# Tuning a minibinder against a bacterial SRPBCC domain-containing protein

The starting design is a 64-residue minibinder that rests mainly through its third helix on the target, a bacterial SRPBCC domain-containing protein. None of these binders has been made or assayed; all structures and binding effects are predictions.

Target sequence: MAERADAPTKTDERELVIKRIFNAPRDLLWKAWTERDHVLKWLGPKQFTALDFELDPRPGGAWHSRMRGPDGAEYSNGGTVREVDEPERLVFTFAWDEEDGTPGREMEITITFDERDGKTEMTFSQGVFESAEDRDGHREGWSESFDKLAEYLASI

Starting design: QNKKFDLLVTKIEKSPGPNGRTVFDVTFSDGSVESAELPSEDVRRTPEPVLFNLIMRELRRLAQ

Modelled complex:
């Protein structure tokens, strides 16, 4: 029986943790992460456009996404769902696809949602990164994407 | 300027730089070009879509 994976500490050099409070109920945050029509509106850094997203939201289910970058090139990533505890916890693997379409280096993402006074605190964690630079680049990208998520949630 | 970095990027060109660095020339939708450098080891170890985020962070830093 699997325990919830512990969130890494903020001082872990190869782990990323982002905490954000969204002005939305927890059930809506869950849908925003798990439903294609929502995900396509917000996923990706500022200069990226989400093109596709699919998720089978059960342990062992596959997920993938595809996006267009700022120079017109397309990039994709995906993985396998490990834990689904709706509406509070989602764990899945993550890898960027190589040019030949095979998965690259695998990481794990854990997302938790804690509802307070009609708002939601999301804790996003990702690791293990190969380098601090890779982690910092992912921090920049996820931070921009979560800004888009906040804007999206305010618009609906 | 922060306003420039709201423009869409239309091209990114990389070239070797001195002292183990890689140069990136970023063209924006208004035709302007800005340049940044990153250590070549970081460039090799970072997936390309993630690398763009580091390039843009460096451009913003240089513009301050």
């Amino acid at each position: 029986m699997a325990e919830r994976a512990d969130a890494p500490t903020k001082t872990d050099e190869r782990e990323l943790v982002i905490k954000r409070i969204f002005n939305a109920p927890r059930d809506l945050l869950w849908k925003a992460w798990t439903e294609r029509d929502h995900v396509l509106k917000w996923l990706g850094p500022k200069q990226f456009t989400a093109l596709d997203f699919e998720l089978d939201p059960r342990p062992g289910g596959a997920w993938h996404s595809r996006m267009r970058g700022p120079d017109g090139a397309e990039y994709s990533n995906g993985g396998t769902v490990r834990e689904v505890d709706e509406p509070e916890r989602l764990v899945f693997t993550f890898a960027w696809d190589e040019e030949d379409g095979t998965p690259g280096r695998e990481m794990e993402i854990t997302i938790t949602f804690d509802e307070r006074d009609g708002k939601t605190e999301m804790t996003f964690s990702q690791g293990v990164f190969e380098s601090a630079e890779d982690r910092d680049g992912h921090r920049e990208g996820w931070s921009e994407s979560f800004d888009k998520l906040a804007e999206y949630l305010a618009s609906i | 300027q922060n306003k420039k970095f709201d423009l869409l990027v239309t091209k990114i060109e990389k070239s070797p730089g001195p002292n183990g660095r890689t140069v990136f020339d970023v063209t924006f939708s208004d035709g302007s070009v800005e340049s940044a450098e990153l250590p070549s080891e970081d460039v090799r170890r970072t997936p390309e879509p993630v690398l763009f985020n580091l390039i843009m962070r460096e451009l913003r830093r240089l513009a301050q």

Early in that helix, binder P49, V50 and F52 cover a largely aromatic target patch of F48, Y75, W96 and H138. Binder N53 and L54 then cross a target helix at G137, and binder R57 and R60 reach its acidic side chains. Nearer the N terminus, binder D6 forms a salt bridge with target K46, while binder L7 and V9 make backbone hydrogen bonds to target Q47.

Each mutant is built from, and compared with, the best design so far, called the incumbent. Substituted positions always belong to the binder.

## 1. N to D at position 53

N53 lies against target G137 and hydrogen-bonds to its backbone. Exchanging the amide for a carboxylate gives a large predicted loss.

The mutant has no reliable placement on the target. A likely reason is the cost of partly burying a charge, here close to target E140 and E144.

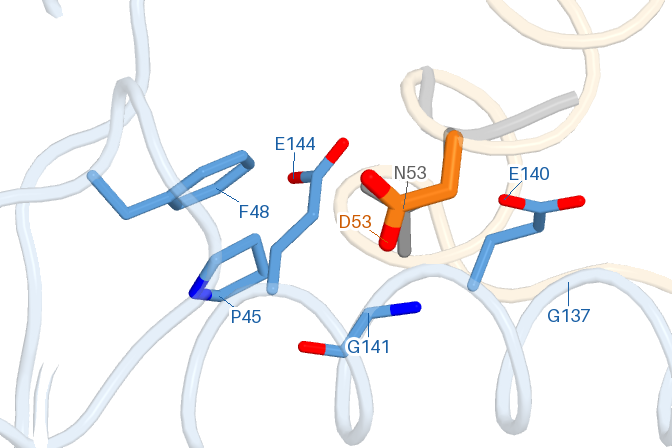
N to D at position 53, with the old side chain in gray, the new one in orange, and target residues including G137, E140 and E144 in blue. In every panel, a dashed line is a polar contact in that particular model; a bond that most other predictions lack is treated as absent in the text.

## 2. L to Y at position 54

L54 rests on target E133, D136 and G137. With tyrosine in its place, computed binding goes down sharply.

No dependable complex emerges. Glycine lets helices approach closely, so there may be too little room for a ring at this spot.

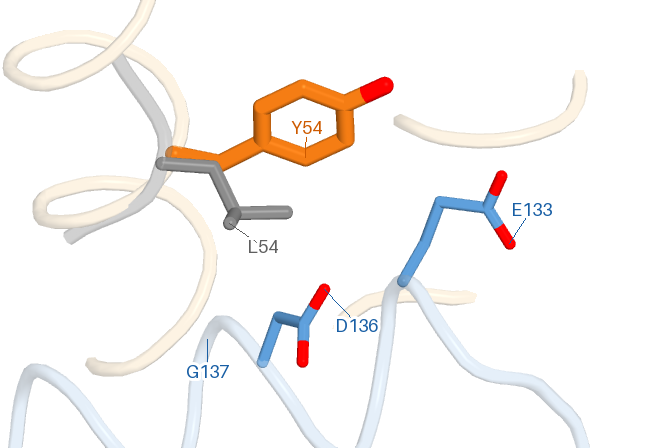
L to Y at position 54, beside target E133, D136 and G137.

## 3. P to R at position 49 and L to A at position 54

P49 nestles among target F48, Y75 and W96, while L54 touches target E133, D136 and G137. The pair of substitutions is predicted to impair binding severely.

The binding mode becomes uncertain. Arginine puts a long, charged chain where a compact ring fitted, and alanine removes packing surface; either could be responsible.

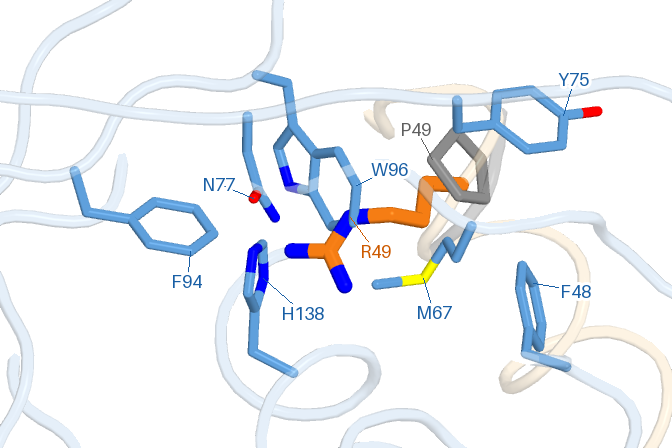
P to R at position 49, overlaid on the earlier design's pose, with target residues including F48, Y75 and W96.

## 4. V to A at position 50

V50 contacts target W96, G137 and H138. Trimming it to alanine brings a predicted gain, and this mutant becomes the incumbent.

A50 keeps target G137 and H138 but gives up W96. Nearby, binder P47 now touches target H138, binder E48 hydrogen-bonds to target Y75, and binder N53 reaches target E140. The smaller side chain probably lets its neighbors settle closer.

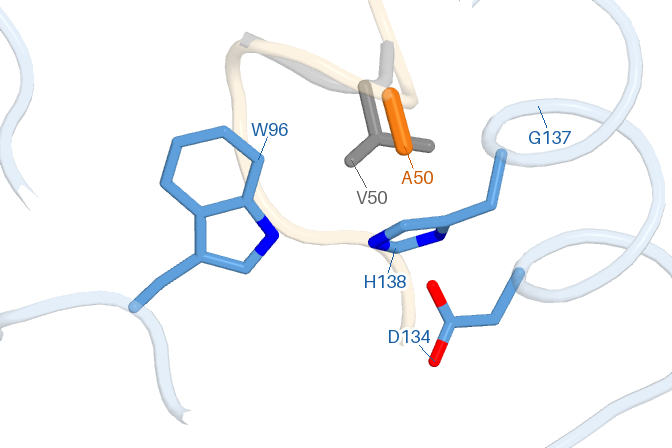
V to A at position 50, among target W96, D134, G137 and H138.

## 5. N to H at position 53

In the incumbent, N53 hydrogen-bonds to the backbone of target G137 and also touches target E140. Predicted binding is much weaker with histidine.

The binder shifts, and H53 meets target P45, G137, E140 and G141 without the hydrogen bond. Wider contact need not help: the ring's polar nitrogens may be shielded from water without finding partners.

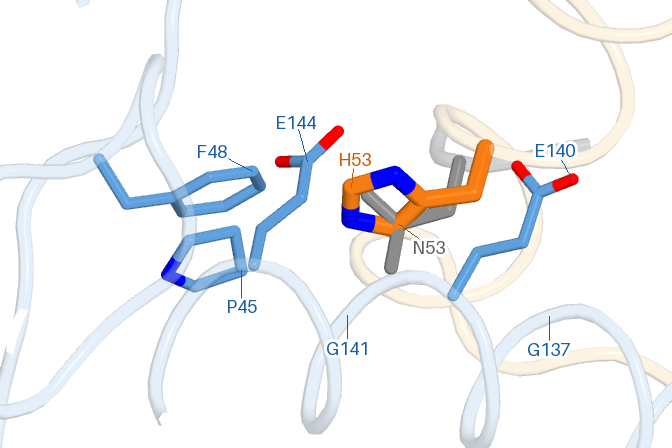
N to H at position 53, with target residues including P45, G137, E140 and G141.

## 6. T to I at position 46 and A to V at position 50

T46, in the loop before the third helix, grazes target E133 and D134; A50 sits against target G137 and H138. Together these substitutions cause a large predicted loss.

No clear bound arrangement remains. Restoring valine plausibly undoes the closer fit, although this mutant cannot separate that effect from the isoleucine's.

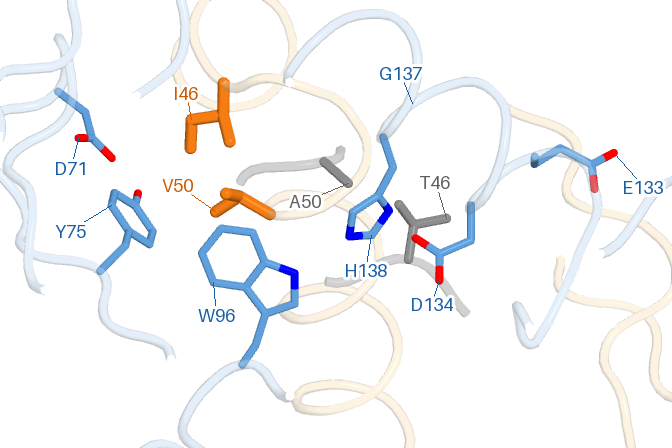
T to I at position 46 and A to V at position 50, with target residues including E133, D134, G137 and H138.

## 7. N to K at position 53

Lysine replaces the asparagine that touches target E140 and bonds to the backbone of target G137. Computed binding goes down steeply.

The mutant cannot be placed with any certainty. Despite the acids nearby, this position appears too enclosed to welcome a charge of either sign.

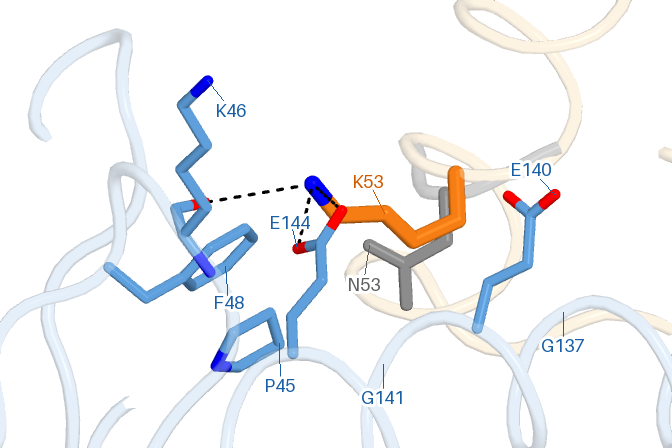
N to K at position 53, with target residues including P45, F48, E140 and E144.

## 8. K to R at position 11

K11, on the binder's first strand, only brushes target D71. Arginine leaves predicted binding essentially unchanged, and the incumbent stays.

R11 makes no lasting contact with the target. Keeping the same charge at the edge of the interface probably changes little.

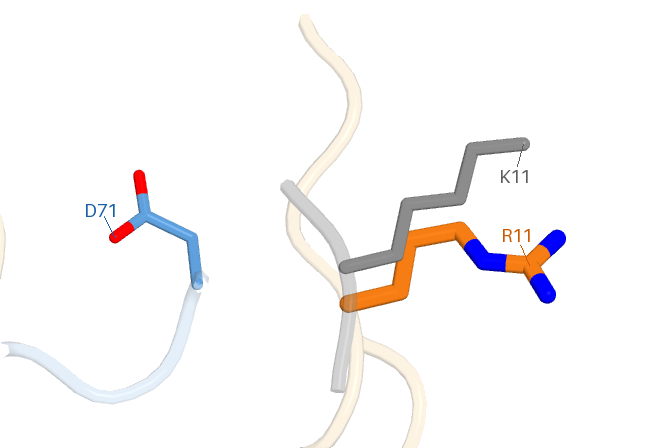
K to R at position 11, near target D71.

## 9. D to K at position 42

D42, in the second helix, lies against target E133, bringing negative charges close together. Reversing the binder's charge is predicted to impair binding greatly.

There is no trustworthy bound structure, and the original contacts do not explain the loss. An apparent repulsion is evidently not enough to justify a charge swap.

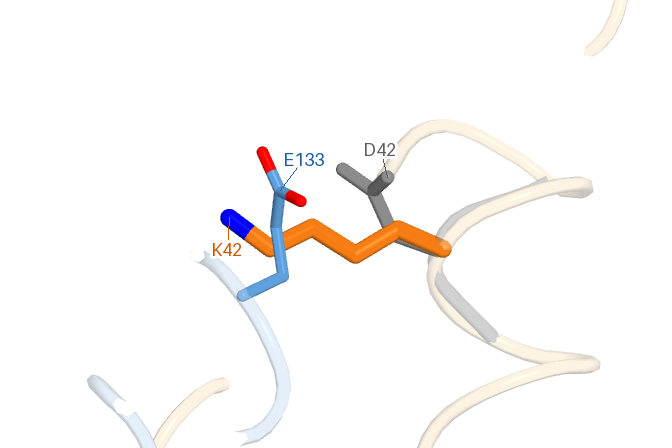
D to K at position 42, overlaid on the earlier design's pose, beside target E133.

## 10. F to L at position 5 and R to E at position 57

F5 makes glancing contact with target K46 and Q47, while the incumbent's R57 forms salt bridges with target D136 and E140. The double mutant shows a large predicted loss.

It finds no well-defined position. Turning attraction into repulsion at position 57 is the likelier cause, though neither substitution is tested alone.

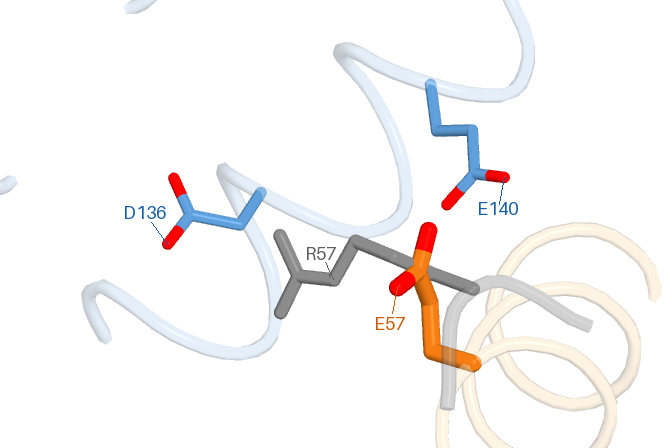
R to E at position 57, facing target D136 and E140.

## 11. T to S at position 46

T46 lightly touches target E133 and D134, and serine removes just its methyl group. Predicted binding is far weaker.

The complex is no longer well defined, which such faint contacts do not explain. Perhaps a branched side chain helps hold the loop in shape.

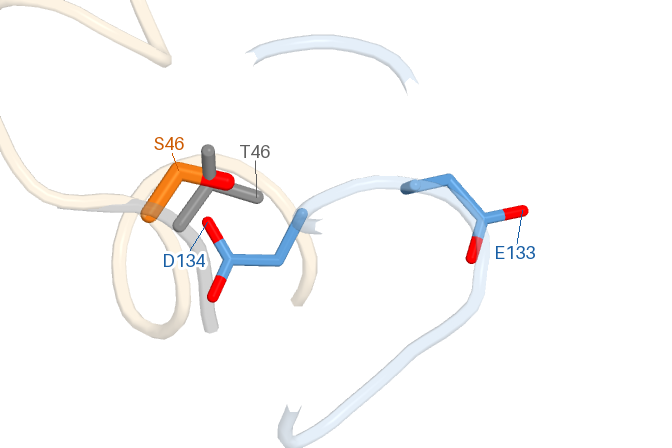
T to S at position 46, near target E133 and D134.

## 12. A to T at position 50 and L to E at position 54

A50 meets target G137 and H138, and L54 covers target E133, D136 and G137. With both replaced, computed binding goes down by a wide margin.

No convincing fit is found. Threonine may bring back valine-like crowding, and glutamate may be repelled by the target's acids; their shares are unknown.

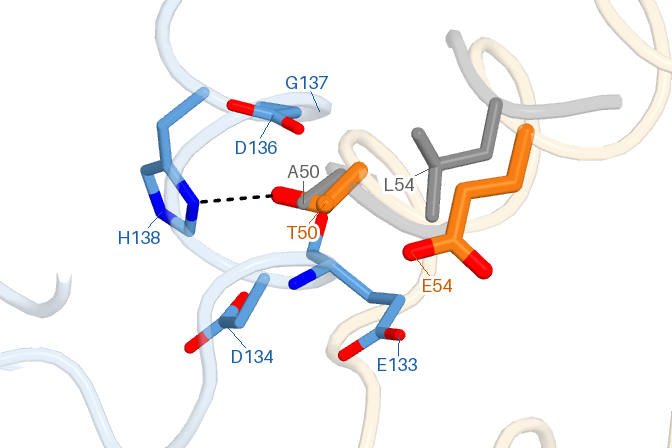
A to T at position 50 and L to E at position 54, against target E133, D134, D136, G137 and H138.

## 13. L to Y at position 8 and R to N at position 45

L8 skims target Q47, and R45 sits just within reach of target E130, S131 and D134. The result is a large predicted loss.

Y8 still only skims target Q47, N45 retains faint contact with target D134, and binder P47 loses target H138. Removing a positive charge near an acidic patch may matter, but the tyrosine cannot be ruled out.

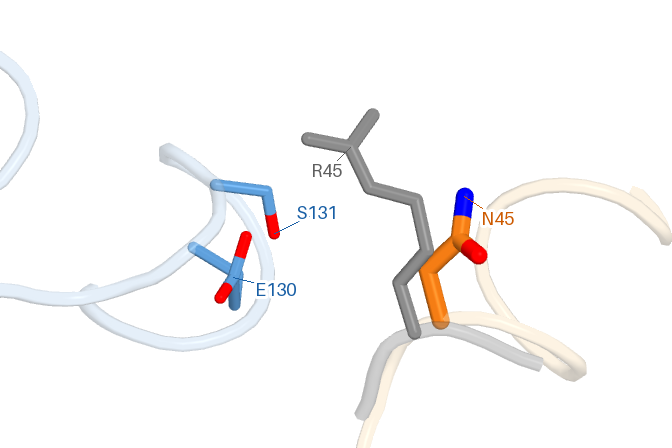
R to N at position 45, near target E130 and S131.

## 14. T to I at position 46 and N to F at position 53

T46 has marginal contact with target E133 and D134; N53 touches target G137 and E140, hydrogen-bonding to the glycine's backbone. This combination is predicted to improve binding, and both substitutions join A50 in the new incumbent.

I46 now rests on target E133 and D134, and F53 spreads across target P45, F48, E140, G141 and E144. Binder L8 settles against target Q47, but binder L7 loses its hydrogen bond to that residue and binder F52 its packing there. The salt bridge from binder D6 to target K46 also disappears. Added nonpolar packing seems to outweigh the lost polar bonds, although neither substitution can be credited alone.

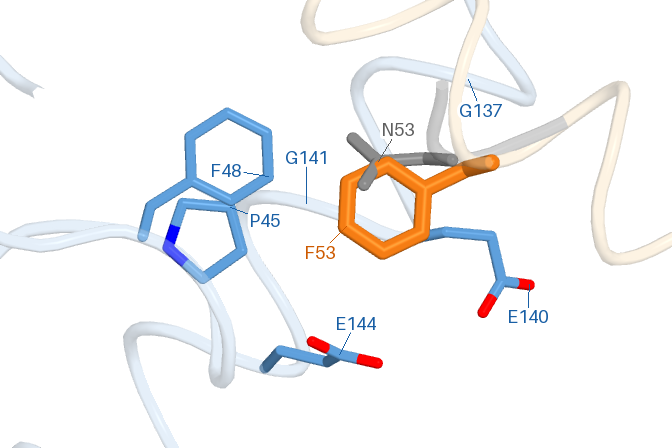
N to F at position 53, among target P45, F48, G137, E140, G141 and E144.

## 15. F to M at position 53

F53 spans target P45 and F48 in a loop and target E140, G141 and E144 in a helix. With methionine, computed binding goes up, and the mutant takes over as incumbent.

M53 trades target F48 for G137 and keeps the rest. Binder D6 regains its salt bridge to target K46, and binder L7 and F52 recover their contacts with target Q47. A flexible nonpolar chain probably fills the site without displacing the neighboring interface as a rigid ring might.

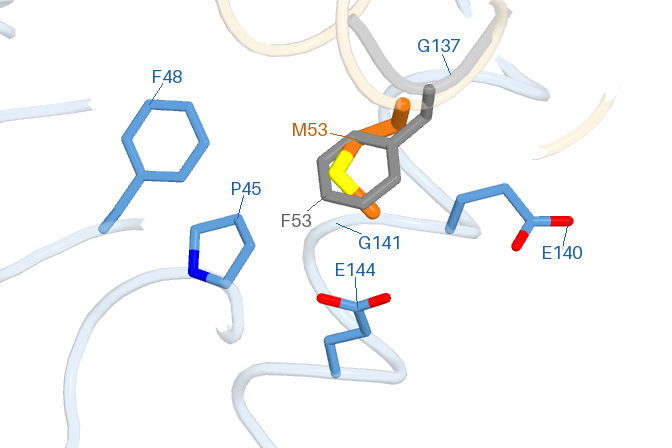
F to M at position 53, among target P45, F48, G137, E140, G141 and E144.

## 16. R to N at position 60

R60, late in the third helix, forms a salt bridge with target E140. Predicted binding is weaker with asparagine, so arginine stays.

N60 has no persistent target contact. It lacks the charge and is probably too short to reach.

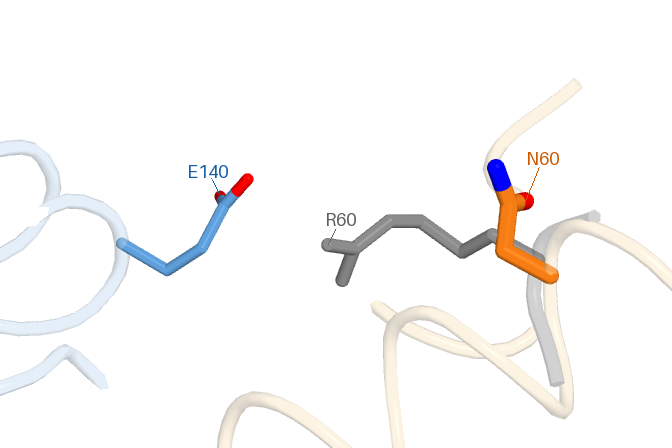
R to N at position 60, near target E140.

## The resulting design and what the target wants

The best design is mutant 15, which differs from the start by T to I at position 46, V to A at position 50 and N to M at position 53. Its modelled interface is well defined, and its predicted binding is much stronger than the starting design's.

Final sequence: QNKKFDLLVTKIEKSPGPNGRTVFDVTFSDGSVESAELPSEDVRRIPEPALFMLIMRELRRLAQ

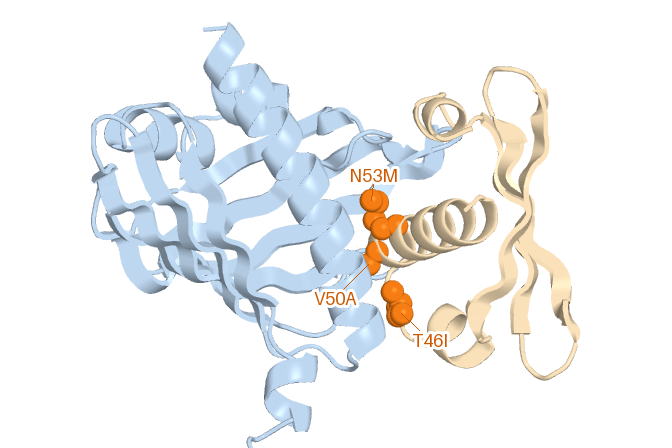
The final complex, with the target in pale blue, the binder in pale orange, and side chains that differ from the start as orange spheres.

The predictions favor a close-fitting nonpolar center on the binder's third helix. Position 50 does best with a small side chain against target G137 and H138. Position 53 prefers a larger hydrophobic one, ideally flexible methionine, between target P45 and G141. Around them, the best design keeps binder P49 and F52 on the aromatic patch and binder L54 on the target helix, and adds a branched hydrophobic residue at position 46, whose separate contribution is untested.

At the rim, the favored design offers long, positive side chains to the target's acids: binder R45, R57 and R60 pair with target E130, D136 and E140, respectively. It also preserves the polar links from binder D6, L7 and V9 to target K46 and Q47.

The predictions argue against a charge or histidine at position 53, tyrosine at 54, extra bulk at 50, serine at 46, lysine at 42 and asparagine at 60. Arginine at 49 and acids at 54 or 57 also look unfavorable, though that evidence comes only from double mutants.